# An antibody Fv against a PRC-barrel protein

Our target was a PRC-barrel domain-containing protein from Alphaproteobacteria. The site on it was a broad, acidic surface, made up of a glutamate-rich helix and the neighbouring strands and loops.

The target sequence: MNKFAPFLFGSALLLSACNDQEEQVEDRIEEQAEQSAQESGDTPVALGLTERQLLDAEILAADGTELGDVEAVTKDADGNATELLIEVEDSDPDRYVTIPIDGLTVTTRGNDTDLSSEMTMEDIGSLPDAQIQ

The starting Fv: VH: QVQLVQSGAEVKKPGASVKVSCKASGYTFSSKRMNWMRQAPGQGLEWMGWIRARSGRTTYADKFQGRVTFTLDTSISTAYMELSRLRSDDTAVYYCARRRSKGGEGSSSTIWGQGTLVTVSS VL: DVVMTQSPLSLPVTLGQPASISCRSSQSLLTSNGKTLLHWYLQKPGQSPQLLIYEASKRFSGVPDRFSGSGSGTDFTLKISRVEAEDVGVYYCMQSLNRQRTFGQGTKLEIK

In silico complex, binder last:
């Protein structure tokens, strides 16, 4: 008899169910973000960038530290981006925060377009968790 | 159930190229980075780089820059690694891997493909 | 590149005895918010690598409590309190602070 079988069976079921639900929420965020980027197309929405370009960006601190990945874009009634949903770099469990477009600048790393912030990882840590569904 | 299934073993001659596939299932393909690693016989693991499944943006390990290319076919949820100008010391098992969304993994890779042996011999 | 140096590279251990593996990084792996981006993997014979410890000291789900990780900054240790036969394999540390991810050379644990 495998000494892990009873524990893994019970624990694996519980852990698997929780992980599956979190994967589904993240999948929904991704699908909604892709739909939104498709609808806005090539129209710039902030900083001279399209919604696709914002979604593909990483947020960097002034010292080049990766703060997180853009996961969704919030727009106002005129279609201008006002806030970004960020998955915080290396968070466990996965943590999301919202940051304003104001204060971000465009930066380039090789062929990639990214966003620089004056915020530090400590600043990100003090933000409230985003409400994600 | 999240799975990564890789293409079968290949035998190549020096100077050729190899393209290894990694088919993902059980999640939205664009939601996670795909990492590529390799392990030469009797040697340690080497990170080769990653590709962001949404954008196709790549980061290559400096050692492989100029010889490796990562690509995607999102219609079949498949990532590819192509290594060109093969040498005998490129003989290795090649792995794709990604992290889980939750379950205490941080930036580490916890879901690995089964590996693809590439043999380069004259 | 961040250089990861493991010692020993070969570790024969008697069943039931403790084992200790060191990993040193060429620069600090501590982030500004206090996380340490150092991870430990075990590759059992004929298998893909599996995560044991993440963020220096956190056990991954399903990993027995005889495994523990410690350290911060540049010096890290993986400990096995009582080695079992299933613990045989190659242990790797890996850093994820730098985009250029790097592994240690590996420590082969064997039962003597």

Every structure and outcome here came from computational prediction, with no laboratory measurement behind it. Numbering runs sequentially along each chain, without an antibody scheme. I'll label antibody residues heavy or light, so any other numbered residue belongs to the target. Each mutant was built from the best design so far, the baseline, and compared with it.

## The acidic helix and the strands beside it

Let's begin with heavy S101R, in CDR-H3. The serine lay against Glu23 and hydrogen-bonded to Glu23 and Glu26. Computed binding stayed about level, and the baseline was kept. The arginine formed salt bridges with Glu26, Asp27 and Glu30, and others appeared elsewhere, but heavy Ser30 let go of Glu30 and heavy Thr28 no longer rested on Asp27. The gains and losses may have cancelled.

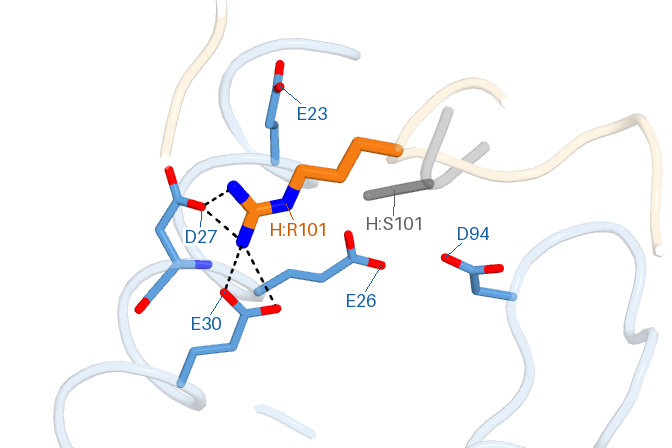
Heavy S101R near Glu23, Glu26, Asp27 and Glu30, with the old side chain gray, the new one orange and target residues blue. In every panel, a dashed line is a polar contact in that particular model; the discussion ignores those that don't recur across predictions.

Next came heavy R52S+G104N. The arginine rested against Asp69, while the glycine had no stable partner. The pair was predicted to destabilize the complex and was dropped. No reliable pose emerged. Losing a positive charge beside an aspartate could have hurt, but so could restricting a flexible loop.

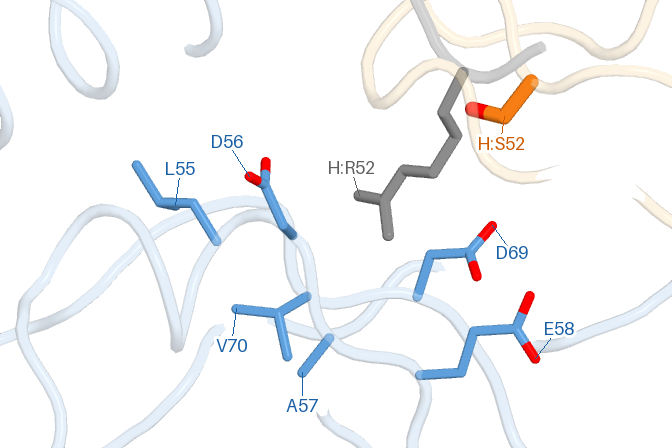
Heavy R52S, with Asp56, Glu58 and Asp69.

Heavy R54P replaced a CDR-H2 arginine that formed salt bridges with Glu30 and Glu71 and hydrogen-bonded to the backbones of Leu55 and Val70. Computed binding went down, and the mutant could not be placed with confidence. Proline offers neither charge nor hydrogen-bond donors, so it probably broke this link between helix and strand.

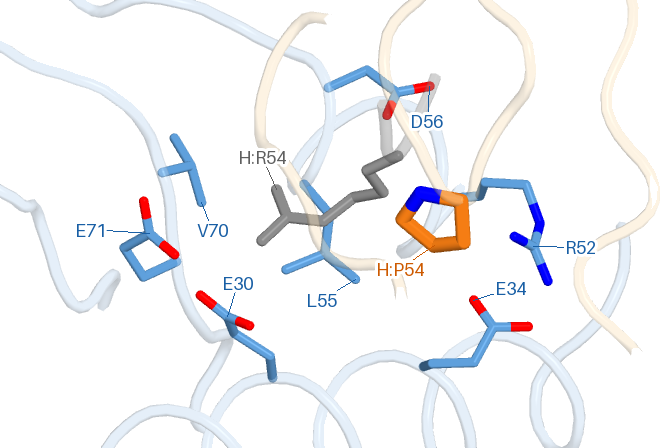
Heavy R54P among Glu30, Leu55, Val70 and Glu71.

In CDR-L1, light S32R changed a serine that had no consistent contact with the target. Predicted stability hardly moved, so the serine stayed. The arginine found no lasting partner either, which may explain the result, although heavy Arg52 gained a salt bridge to Glu58.

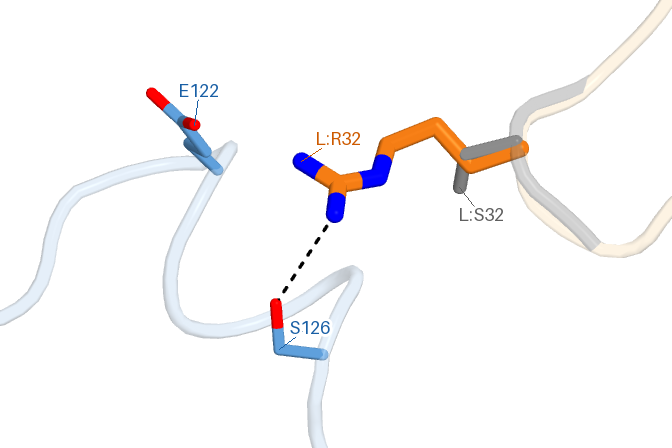
Light S32R with Glu122 and Ser126, the old binder overlaid on the new pose.

What about heavy R57N? This arginine paired with Asp112 and Asp114 and hydrogen-bonded to the Asp56 backbone, but it also sat near the like-charged Arg109. The mutation was predicted to destabilize the complex, and left the pose uncertain. Apparently the acidic partners mattered more than any relief from repulsion.

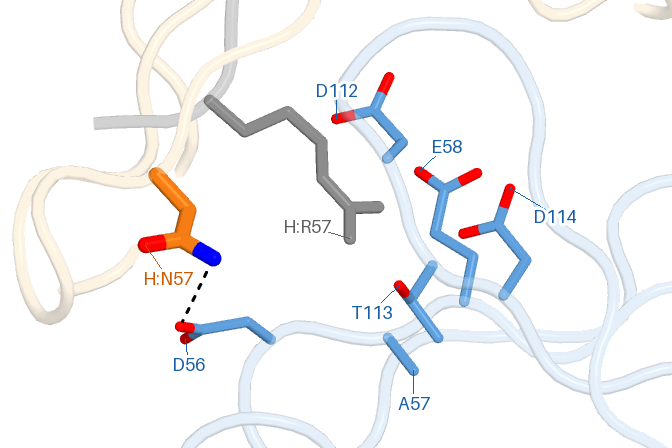
Heavy R57N beside Asp56, Asp112 and Asp114.

## Across the heavy-chain loops

Heavy G104K put a positive charge on CDR-H3, where the glycine had no regular contact. Down went computed binding. There was no trustworthy structure to explain why, but both mutants that replaced this glycine fared worse, so its small size or backbone freedom may have mattered.

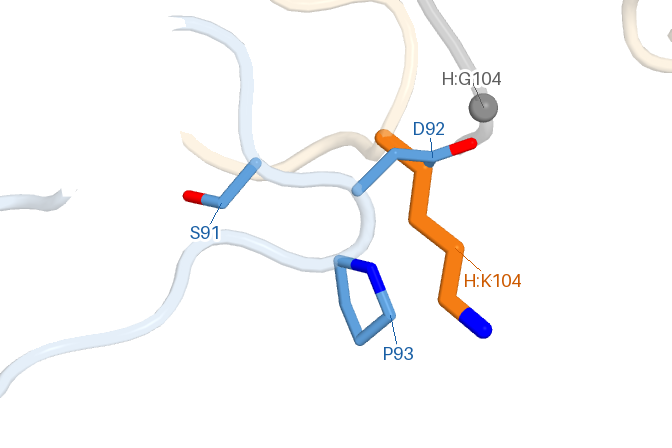
Heavy G104K overlaid on the earlier pose, with Ser91, Asp92 and Pro93.

Heavy R57S+K102G changed the arginine facing Asp112 and Asp114, along with a lysine lying against Glu22. Together they were predicted to destabilize the complex, and no dependable geometry came out. The arginine's loss was a plausible cause, given heavy R57N, but this mutant could not separate the mutations.

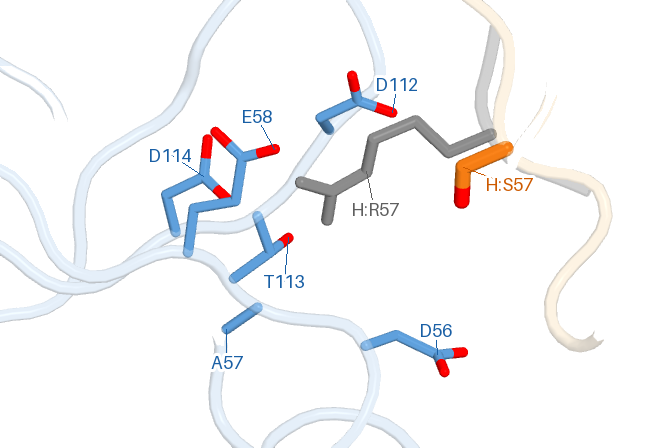
Heavy R57S superimposed on the earlier pose, near Asp56, Asp112 and Asp114.

With heavy K32F, an aromatic ring replaced the CDR-H1 lysine that formed a salt bridge with Glu26. Computed binding fell. The ring's placement was uncertain, but phenylalanine cannot pair with a carboxylate, which probably accounted for the loss.

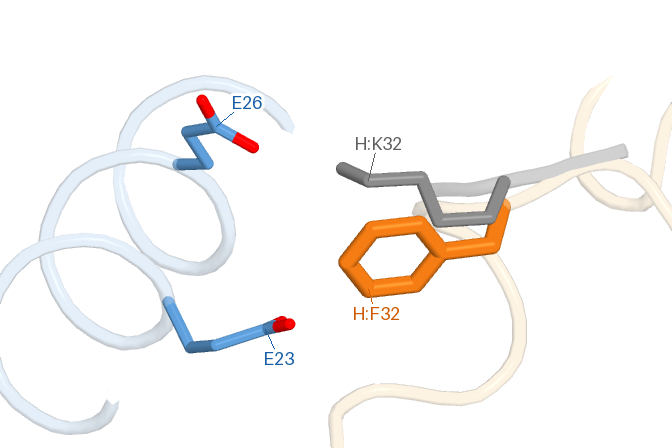
Heavy K32F laid onto the earlier pose, beside Glu23 and Glu26.

Heavy R54N+G103T altered the arginine spanning Glu30 and Glu71, plus a glycine without a settled partner. This mutant lowered computed binding and gave no clear pose. Asparagine lacks proline's backbone constraint, so the result fitted a need for arginine's charge and reach, although the threonine may have contributed.

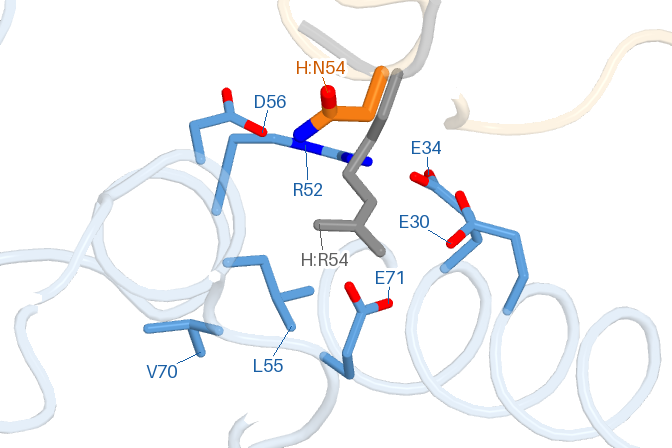
Heavy R54N placed on the earlier pose, with Glu30, Leu55, Val70 and Glu71.

Then consider heavy R52L+R57K. Leucine replaced the arginine against Asp69, and lysine the one paired with Asp112 and Asp114. The prediction was a less stable complex, with its arrangement unresolved. Lysine may not have matched arginine's hydrogen bonding, or leucine may have suited the acidic strand poorly. The starting design was still the baseline.

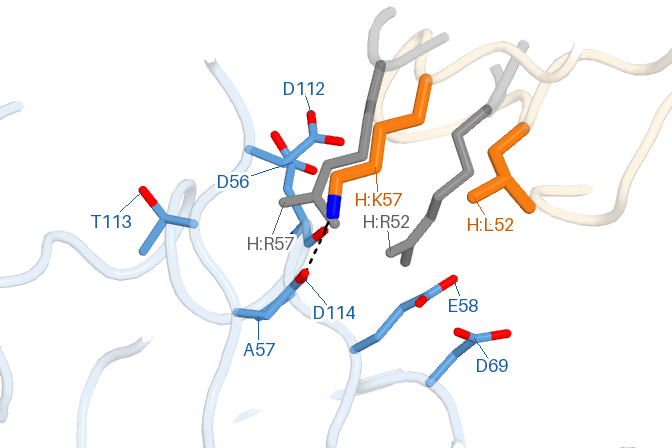
Heavy R52L+R57K, with Glu58, Asp69, Asp112 and Asp114.

## CDR-H1 and the helix around Glu30

Heavy S30T+E105Q added a methyl group to the serine that touched and hydrogen-bonded to Glu30, and neutralized a glutamate with no persistent contact. Computed binding went up sharply, and this became the baseline.

The threonine kept the serine's contacts, and the glutamine remained unengaged. But the pose shifted: heavy Arg33 paired with Glu89, light Arg101 paired with Asp90, and light Glu55 came against Asp92. Removing a negative charge plausibly eased repulsion from this acidic target, and threonine may have steadied CDR-H1. Neither mutation was tested alone.

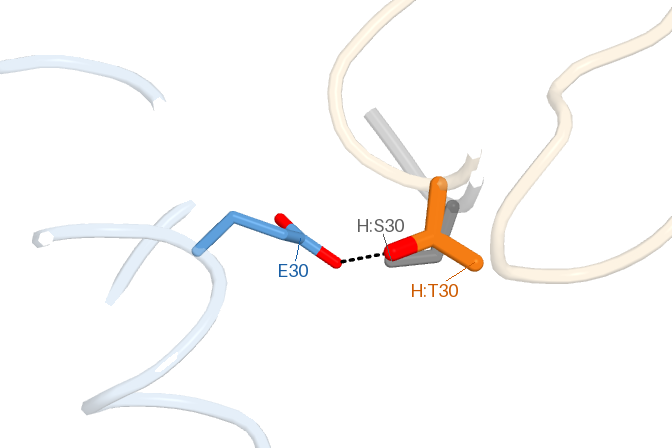
Heavy S30T next to Glu30.

On that background came heavy T30Y + light E55H. The threonine hydrogen-bonded to Glu30, and the glutamate lay against the like-charged Asp92. The combination was predicted to destabilize the complex and was set aside. The histidine stayed against Asp92, while the tyrosine rested on Glu34 instead of Glu30. As the pose moved, heavy Thr28 lost a hydrogen bond to Glu31, and heavy Arg54 lost those to the Leu55 and Val70 backbones. The bulky ring may have displaced its neighbours, though the histidine's share was unknown.

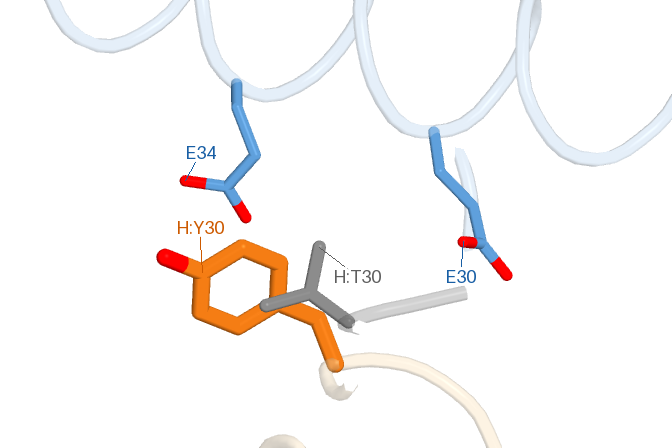
Heavy T30Y beside Glu30 and Glu34.

## CDR-H3, the light chain and the Asp92 loop

Heavy I111W enlarged a residue at the base of CDR-H3 that had no sustained target contact. Computed binding dropped, so the isoleucine stayed. The tryptophan only grazed Glu23, and in the altered pose heavy Arg57 lost a hydrogen bond to the Thr113 backbone, while light Glu55 came away from Asp92. The added bulk seemed to disturb the fit for little return.

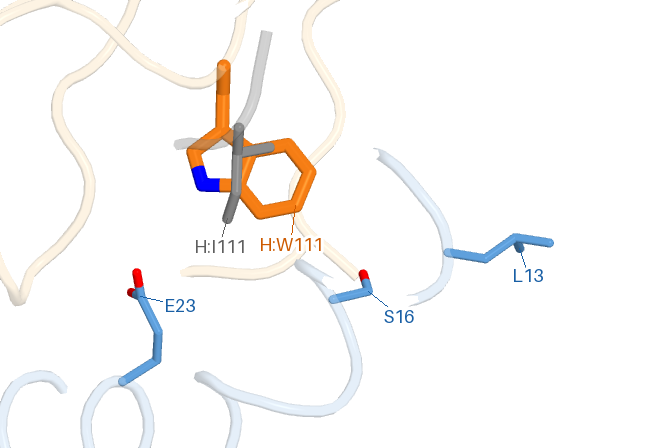
Heavy I111W, with Leu13, Ser16 and Glu23.

Heavy K102G then returned on its own. In this baseline, the lysine no longer had a steady partner. The mutation was predicted to stabilize the complex and was carried forward. The pose adjusted, and the glycine's backbone hydrogen-bonded to Glu26 and to the backbone of Asp94. Heavy Thr28 settled against Glu31, while light Arg101 lost its bridge to Asp90. Glycine probably let the main chain approach more closely. Notice that this also pointed toward heavy R57S as the trouble in the earlier pair, although the backgrounds differed.

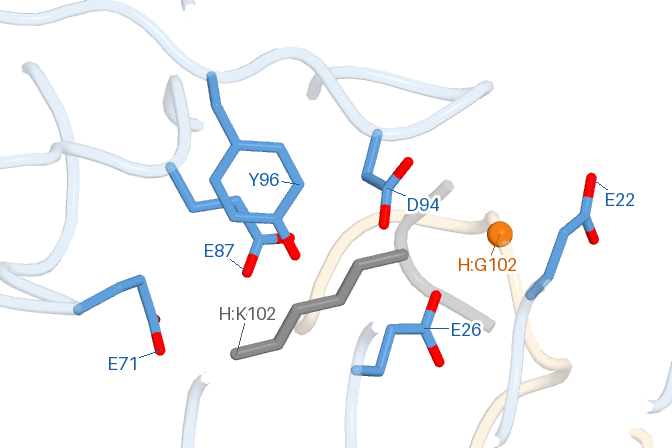
Heavy K102G among Glu22, Glu26, Asp94 and Tyr96.

In heavy G103L + light R101W, the glycine had only brushed Glu87, Ser91, Asp92 and Asp94, and the arginine now lacked a stable contact. Computed binding rose, giving a new baseline. With another shift in pose, the leucine nestled against Glu22, Val25, Glu26, Asp94 and Tyr96, and its backbone hydrogen-bonded to Glu22. The tryptophan found no firm partner. Elsewhere, heavy Arg33 paired with Glu58, light Ser32 met Met121 and light Leu37 met Asp90, while light Arg99 lost its bridge to Glu66. Hydrophobic packing by the leucine was an appealing explanation, but an indirect effect of the tryptophan remained possible.

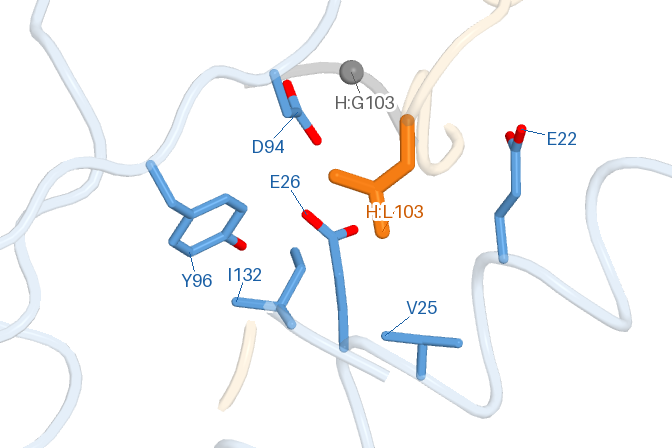
Heavy G103L with Glu22, Val25, Asp94 and Tyr96, the old binder overlaid on the new pose.

Heavy G106F replaced a glycine that lightly touched Asp92 and Pro93. Computed binding was essentially unchanged, and the baseline stood. The ring merely skimmed Asn19, and heavy Ser107 lost its backbone hydrogen bond to Asp92. Presumably the phenylalanine buried too little surface to help.

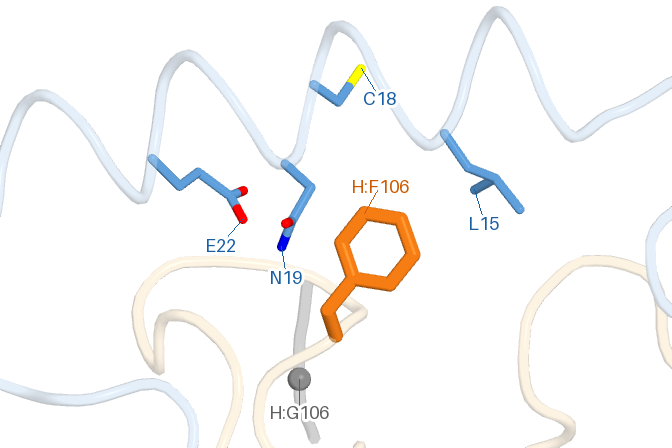
Heavy G106F with Leu15, Cys18 and Asn19, the old binder superimposed on the new pose.

Light E55R reversed the charge of the CDR-L2 glutamate close to Asp92. It was predicted to stabilize the complex and was kept. The arginine lay against Asp92, formed a salt bridge with it and hydrogen-bonded to its backbone. Turning repulsion into attraction probably outweighed the loss of the backbone hydrogen bond from heavy Ser107 to the same aspartate.

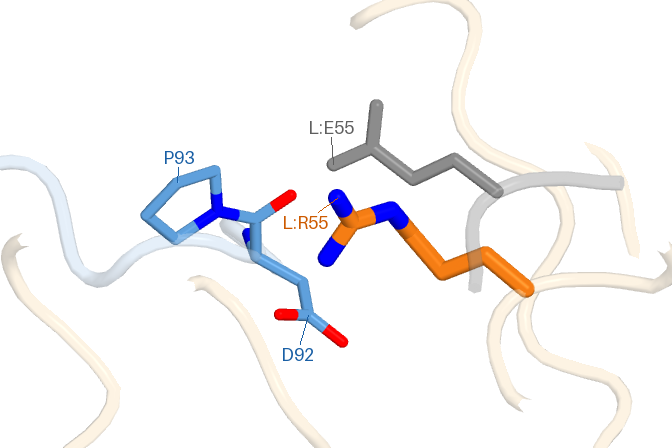
Light E55R beside Asp92 and Pro93.

## The interface as a whole

That mutant was the best overall, with computed binding far above the start. It carried heavy S30T+K102G+G103L+E105Q and light E55R+R101W.

The final Fv: VH: QVQLVQSGAEVKKPGASVKVSCKASGYTFTSKRMNWMRQAPGQGLEWMGWIRARSGRTTYADKFQGRVTFTLDTSISTAYMELSRLRSDDTAVYYCARRRSGLGQGSSSTIWGQGTLVTVSS VL: DVVMTQSPLSLPVTLGQPASISCRSSQSLLTSNGKTLLHWYLQKPGQSPQLLIYRASKRFSGVPDRFSGSGSGTDFTLKISRVEAEDVGVYYCMQSLNRQWTFGQGTKLEIK

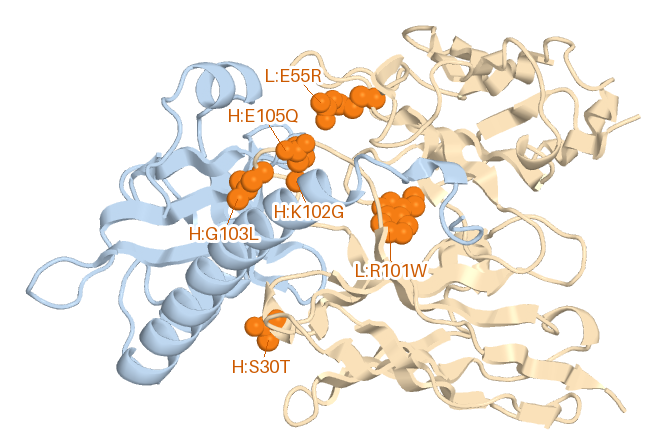
The whole final complex, with the target pale blue, the binder pale orange and side chains that differ from the start as orange spheres.

So what did this target want? The predictions favored positive side chains placed directly against its carboxylates. In the confidently modelled final complex, heavy Lys32 met Glu26, heavy Arg54 reached Glu30, Glu34 and Glu71, heavy Arg57 engaged Glu58, Asp112 and Asp114, and light Arg55 held Asp92. Single mutations supported each of those choices. Heavy Arg33, heavy Arg52, heavy Arg98, heavy Arg99 and light Arg99 extended the salt-bridge network, though none was tested alone.

In CDR-H3, the predictions favored a close fit, with glycine at heavy positions 102 and 104. With the caution that they arrived in paired mutations, they also favored leucine at heavy 103 against Val25 and Tyr96, a neutral side chain at heavy 105, and a small hydroxyl-bearing one at heavy 30 facing Glu30.

The changes to avoid were removing the paired basic residues, leaving an acid opposite Asp92, and putting large rings at heavy 111 and probably heavy 30. Nor was extra positive charge enough: at heavy 101, heavy 104 and light 32, it left computed binding level or lower. Added charge paid off in the predictions where it replaced a repulsion with a salt bridge.